The starting design was an 84-residue minibinder that laid two helices against the ribonuclease VapC from Hyphomicrobiales. All structures and binding effects described here were computed, not measured.

Target sequence: MSIVIDASITIAALSPDERTDDTERYLDIIATDDAAVPAIWALEIMHVFRRKIARGVIATDMAAEALAVAQMLNVRVSSVSAAVAFAEVGRLSRSHGLTPYDASYLDCALRLERPLATLDQRMRAAAAAEGITILPD

Starting binder: MTKEERRELLEELQEEIESYEHVLRKLRKLLIRKFRRMMRGEDDDDDDDDDDRTFDELFDEFMRIRRKYDRPERRYEEVEEELQ

The binder's Leu31, Ile32 and Phe62 gathered around target Met72, while its Phe35, Phe55 and Phe59 covered a neighbouring patch that included target Leu14, Ala68 and Val69. Binder Arg36 and Arg40 formed salt bridges with target Asp28 and Glu24. Each round changed the parent sequence, meaning the best binder so far.

Round 1 put asparagine in place of Leu31 and aspartate in place of Glu80. Predicted affinity fell sharply, and no reliable bound arrangement emerged. Leu31, on the first helix, had leaned on target Met72, whereas Glu80 had no steady partner, so losing the greasy leucine was the likelier cause.

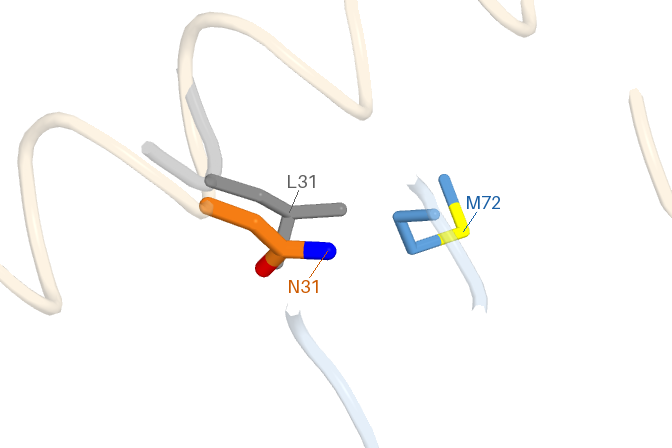
Asparagine in place of Leu31 near target Met72, with the old side chain gray, the new one orange and the target blue. Here and below, any dashes link polar atoms that lie close in one sampled model; the discussion ignores those that don't recur across predictions.

Scoring round 2, proline in place of Lys26 and valine in place of Glu81, suggested better binding. Position 26 made no lasting contact either way, but Val81, late in the second helix, settled against target Ser79 and Ser81, which glutamate had not engaged. Binder Glu77 also gained a hydrogen bond to target Ser79. A compact, uncharged side chain may have helped seat this end of the helix. Both changes were carried forward.

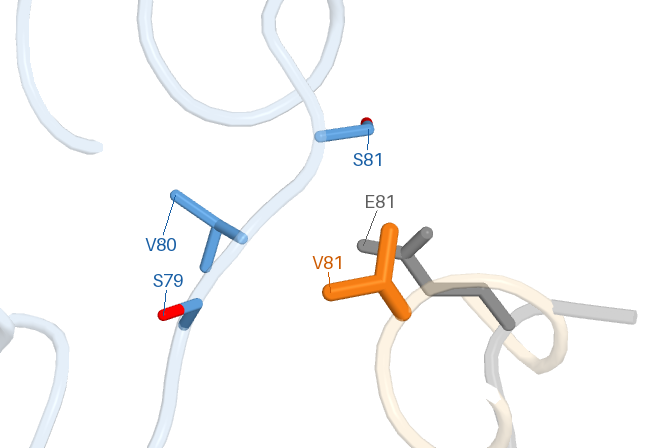
Valine in place of Glu81 near target Ser79, Val80 and Ser81, with the old binder laid onto the new pose.

Round 3 brought glutamate in place of Gln14, leucine in place of Ile32, glutamine in place of Met39 and arginine in place of Tyr76. Together they strengthened the modelled interaction. Glu14 gained a salt bridge to target Arg76, perhaps outweighing repulsion from the binder's own new Arg76. Leu32 kept target Met72 but released Leu27, and Gln39 kept a backbone hydrogen bond to target Arg19 but left Pro16. All four joined the parent sequence.

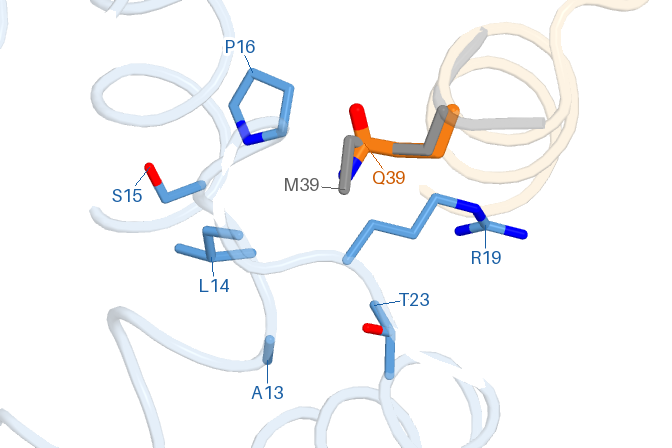
Glutamine in place of Met39 near target Pro16 and Arg19.

Round 4 tried leucine in place of both Phe59 and Val81, methionine in place of Glu77 and tryptophan in place of Gln84. Predicted affinity dropped far below that of the parent sequence. Hydrogen bonds to target Ser79 and Ser81 disappeared, and Leu59 no longer reached target Gln71. The greasier replacements probably suited the serine loop poorly.

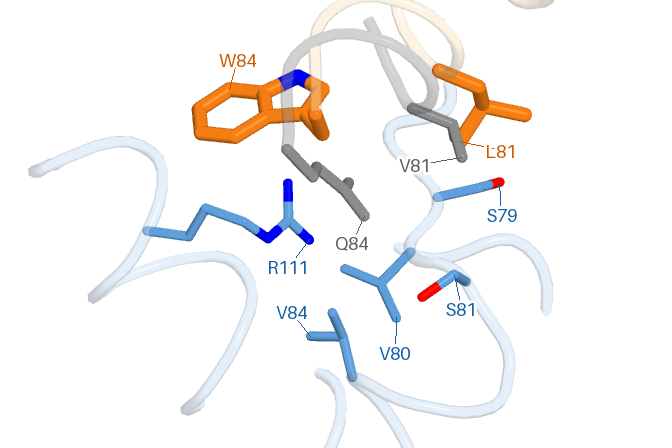
Leucine in place of Val81 and tryptophan in place of Gln84 near target Ser79, Ser81 and Arg111.

In round 5, glutamine in place of Arg28, methionine in place of Leu32, histidine in place of Met63 and tryptophan in place of Gln84 gave much poorer computed binding. Gln28 still bonded to the backbone of target Met72, and Met32 packed more widely. However, Trp84 abandoned the target's serine loop and binder Glu14 lost its salt bridge, either of which may have mattered more.

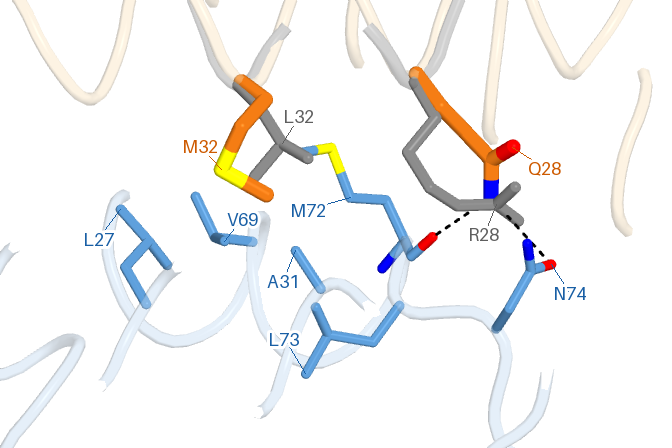
Methionine in place of Leu32 and glutamine in place of Arg28 near target Met72 and Asn74.

Round 6 combined glutamine in place of Glu21, tyrosine in place of Leu32, alanine in place of Phe59 and lysine in place of Phe62. The modelled interaction weakened greatly. Tyr32 shifted off target Met72, Ala59 only grazed target Ala68, and Lys62 set a charged residue against that methionine. New salt bridges to target Asp33 apparently could not replace the aromatic packing.

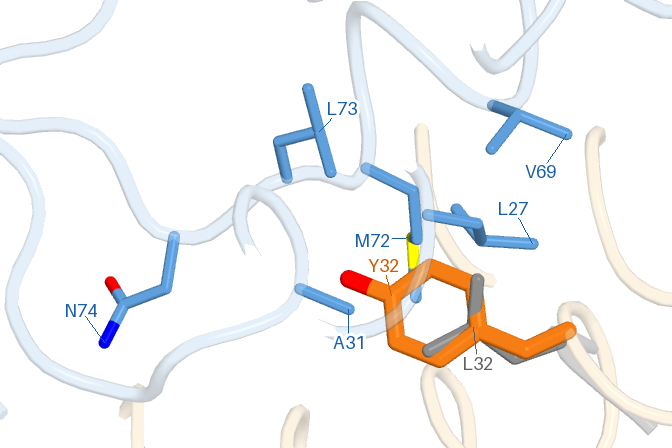
Tyrosine in place of Leu32 near target Ala31, Val69, Met72 and Leu73.

Round 7 put glutamine in place of Glu14, histidine in place of Arg40, leucine in place of Glu80 and tyrosine in place of Gln84. Expected affinity was much lower. Both glutamates had paired with target Arg76, and their neutral successors did not. His40 traded a salt bridge with target Glu24 for hydrogen bonding, and Tyr84 left the serine loop. Lost charge pairing plausibly contributed.

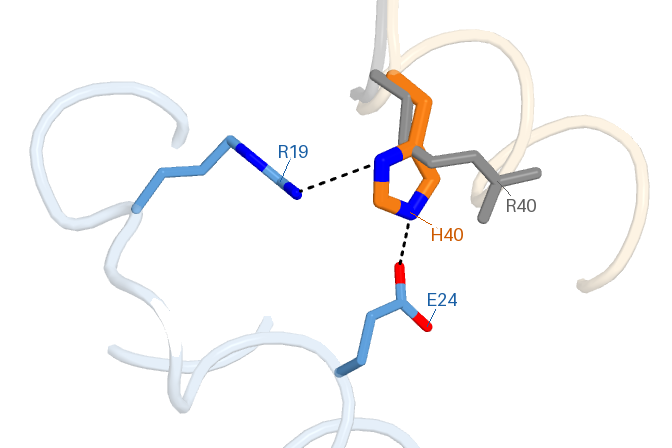
Histidine in place of Arg40 near target Arg19 and Glu24.

Scoring round 8, asparagine in place of Glu21 and isoleucine in place of Met38, suggested far poorer binding. Asn21, perhaps too short, lost the hydrogen bond to target Asn74. Ile38 still rested on target Glu65, but more distant links to target Arg76 and Ser79 broke.

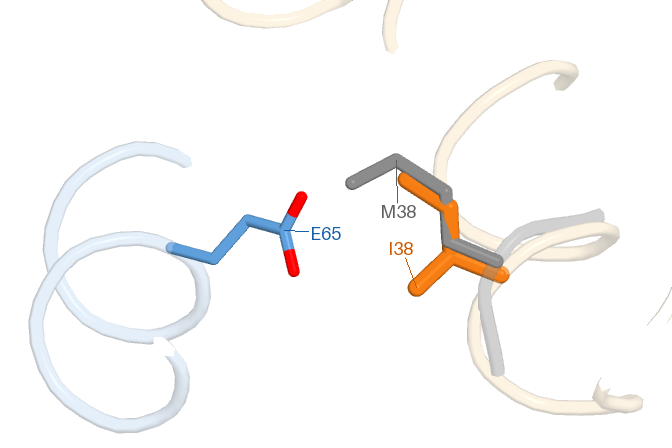
Isoleucine in place of Met38 near target Glu65.

Round 9 repeated those two changes, adding arginine in place of Lys3 and aspartate in place of Glu80. This greatly weakened the predicted interaction. Position 3 stayed out of the interface, Asn21 again missed target Asn74, and neither Asp80 nor binder Glu14 paired with target Arg76.

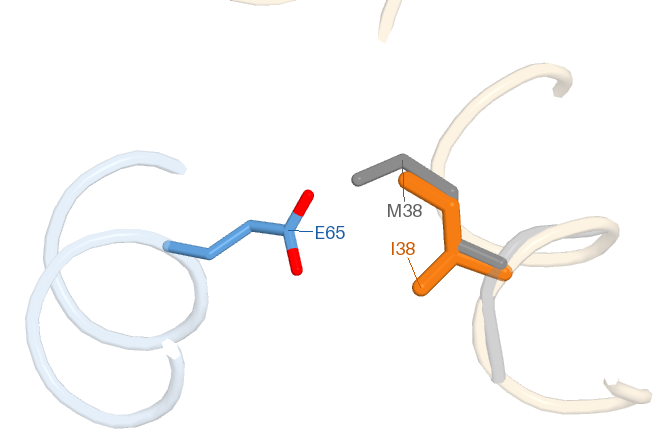
Isoleucine in place of Met38, shown with target Glu65.

Round 10 paired alanine in place of Tyr69 with aspartate in place of Glu80. Predicted affinity was lowered. Binder position 69 had no stable partner before or after. Asp80 kept the bridge to target Arg76 this time, but binder Glu14 lost its own, hinting that the shorter acid disturbed their shared arrangement.

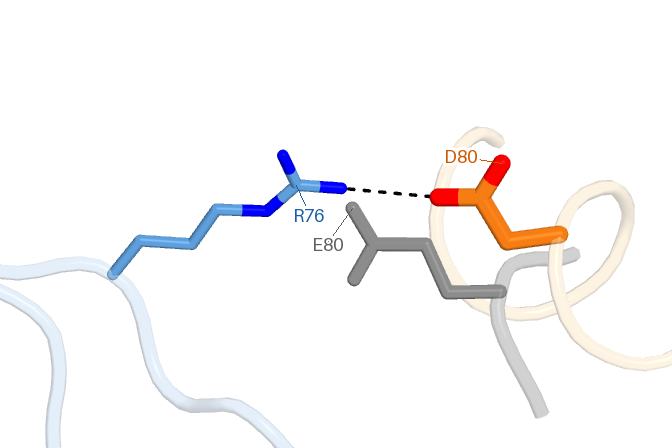
Aspartate in place of Glu80 near target Arg76.

For round 11, leucine in place of Phe35, tyrosine in place of both Phe62 and binder Arg76, and tryptophan in place of Glu73 gave far poorer computed binding. The binder could not be placed with confidence. Phe35 had spanned target Leu14, Leu27, Glu65 and Val69, making its lost ring a reasonable suspect among the four changes.

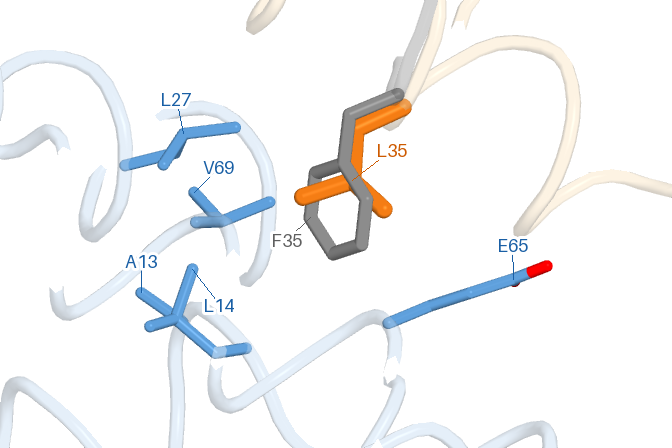
Leucine in place of Phe35 near target Leu14, Leu27 and Val69.

In round 12, asparagine in place of Leu31 and isoleucine in place of Met38 severely weakened the modelled interaction. As in round 1, no dependable complex formed. Other Ile38 variants had still docked, which pointed to polar asparagine as a poor neighbour for target Met72.

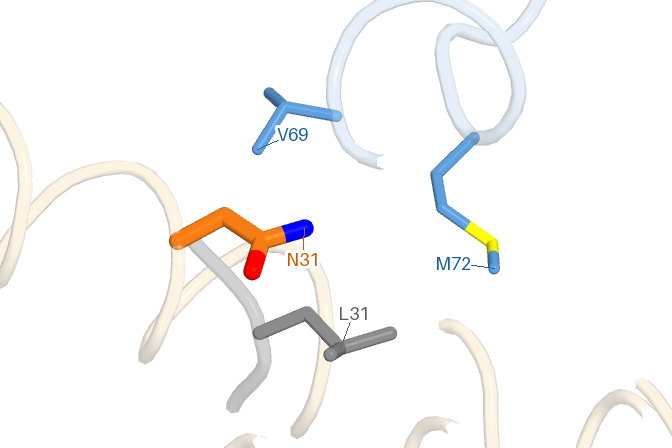
Asparagine in place of Leu31 near target Val69 and Met72.

Round 13 tried methionine in place of Leu32, tyrosine in place of Phe35, tryptophan in place of Gln39 and histidine in place of Glu77. Expected affinity fell steeply. Tyr35 hydrogen-bonded to the backbone of target Leu14 but stopped packing against that residue and Leu27. Met32 and Trp39 broadened their contacts, and His77 bonded to target Val77 instead of Ser79. The contacts alone did not explain so large a drop.

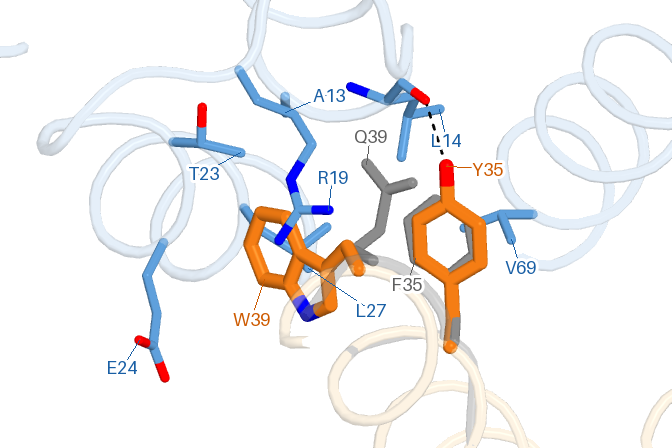
Tyrosine in place of Phe35 and tryptophan in place of Gln39 near target Leu14, Arg19 and Leu27.

Scoring round 14, arginine in place of Phe35 and asparagine in place of Gln84, suggested much poorer binding, with no trustworthy pose. Burying a charge in the largely oily site that phenylalanine had filled was probably costly, though shortening residue 84 may have contributed.

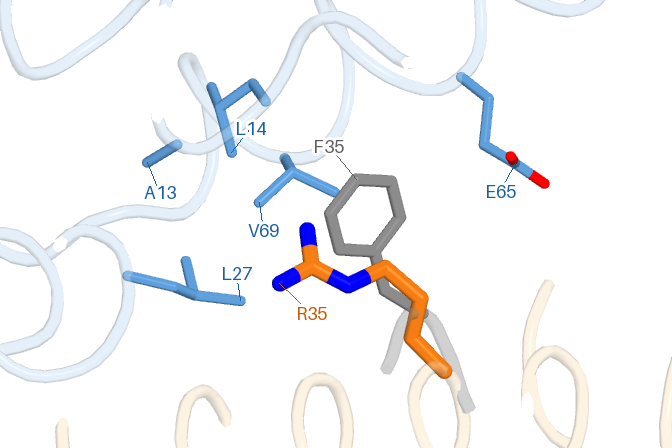
Arginine in place of Phe35 near target Leu14, Leu27 and Val69, with the variant laid onto the earlier design's pose.

Round 15 joined isoleucine in place of Met38 with aspartate in place of Glu80, and the predicted interaction weakened greatly. Ile38 stayed against target Glu65, yet target Arg76 lost its salt bridges and target Asn74 its bond to binder Glu21. Branched isoleucine may have nudged the helix, though it was never tested alone.

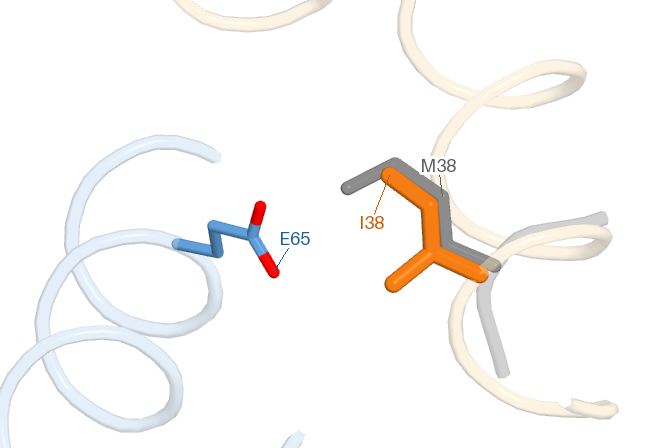
Isoleucine in place of Met38 beside target Glu65.

Round 16 put asparagine in place of Glu21, tryptophan in place of Phe35, methionine in place of Gln39 and leucine in place of Glu82. Computed affinity declined. Trp35 kept most of phenylalanine's contacts but missed target Leu27, and Asn21 only brushed target Asn74. Met39 regained target Pro16, apparently too little compensation, while Leu82 found no partner.

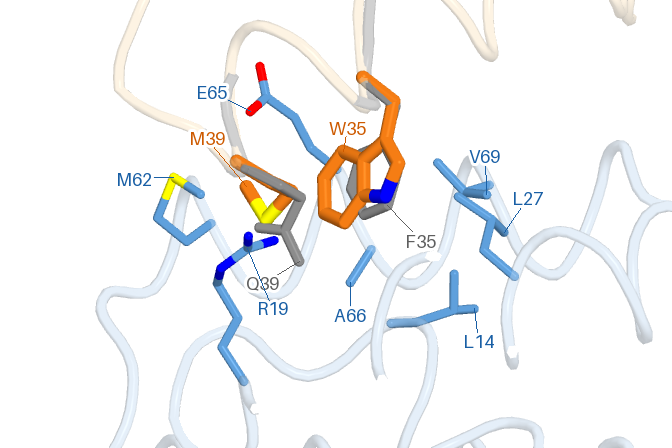
Tryptophan in place of Phe35 and methionine in place of Gln39 near target Leu14, Arg19 and Val69.

Scoring round 17, histidine in place of Arg40 and leucine in place of Phe62, suggested far poorer binding. His40 again offered hydrogen bonds instead of a salt bridge to target Glu24, and Leu62 still touched target Met72. Lost charge, a smaller packing surface or both could have been responsible.

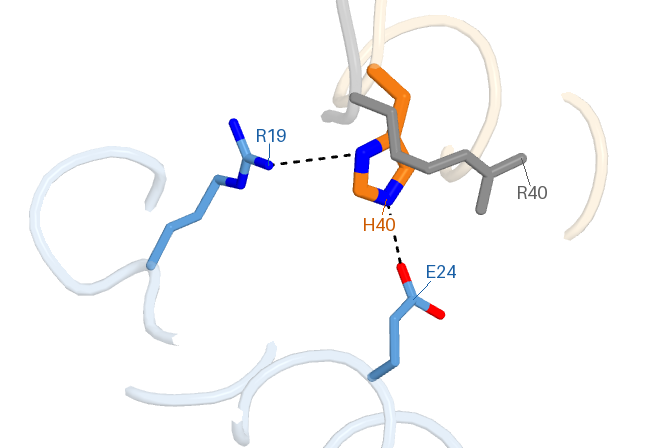
Histidine in place of Arg40 beside target Arg19 and Glu24.

Round 18 brought methionine in place of Phe35, histidine in place of Gln39, isoleucine in place of Arg40 and glutamine in place of Glu80. The modelled interaction weakened sharply. Met35 missed target Leu14 and Glu65, while Ile40 and Gln80 gave up salt bridges to target Glu24 and Arg76. A new hydrogen bond from His39 to target Glu65 seemingly could not make up the difference.

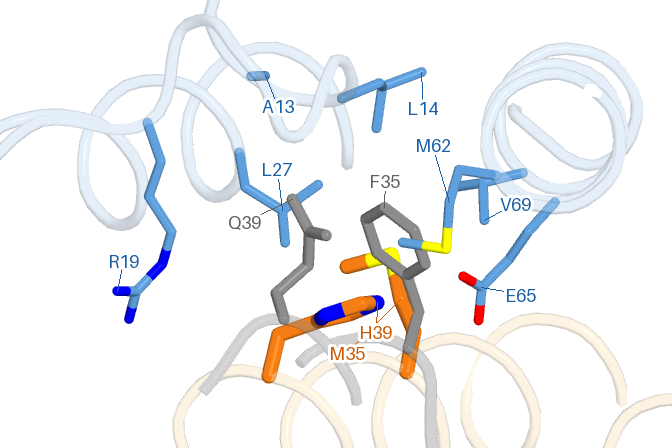
Methionine in place of Phe35 and histidine in place of Gln39 near target Leu14, Arg19 and Glu65.

The best design was the one from round 3, carrying Glu14, Pro26, Leu32, Gln39, Arg76 and Val81. It was predicted to bind far better than the start.

Final binder: MTKEERRELLEELEEEIESYEHVLRPLRKLLLRKFRRMQRGEDDDDDDDDDDRTFDELFDEFMRIRRKYDRPERRREEVEVELQ

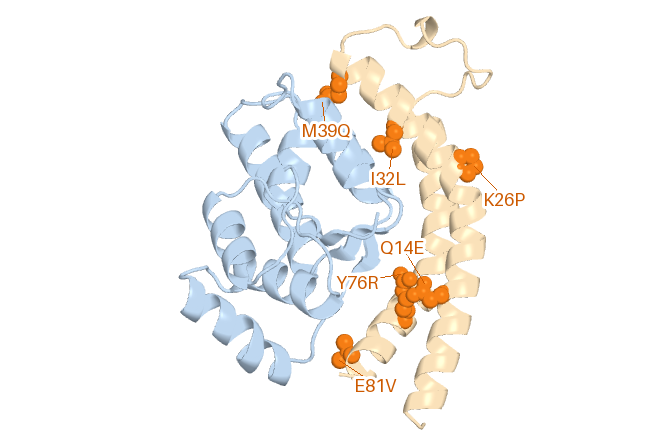
The final complex, with the target pale blue, the binder pale orange and side chains that differ from the start as orange spheres.

The predictions favored a hydrophobic centre: binder Leu31, Leu32 and Phe62 around target Met72, Phe35 across target Leu14, Leu27 and Val69, Phe55 and Phe59 over target Ala68, and Met38 against target Glu65. Around it they favored long, complementary side chains, with binder Arg36 and Arg40 facing target Asp28 and Glu24, binder Glu14 and Glu80 sharing target Arg76, and binder Glu21 reaching target Asn74. At the target's serine loop, they preferred compact Val81 between the binder's hydrogen-bonding Glu77 and Gln84.

Because changes always came in groups, each preference remains an inference. The predictions argued against a polar residue at binder position 31, replacing the phenylalanines at 35, 59 or 62, isoleucine at 38, shortened or neutralized charges at the rim, and bulky aromatics at 84.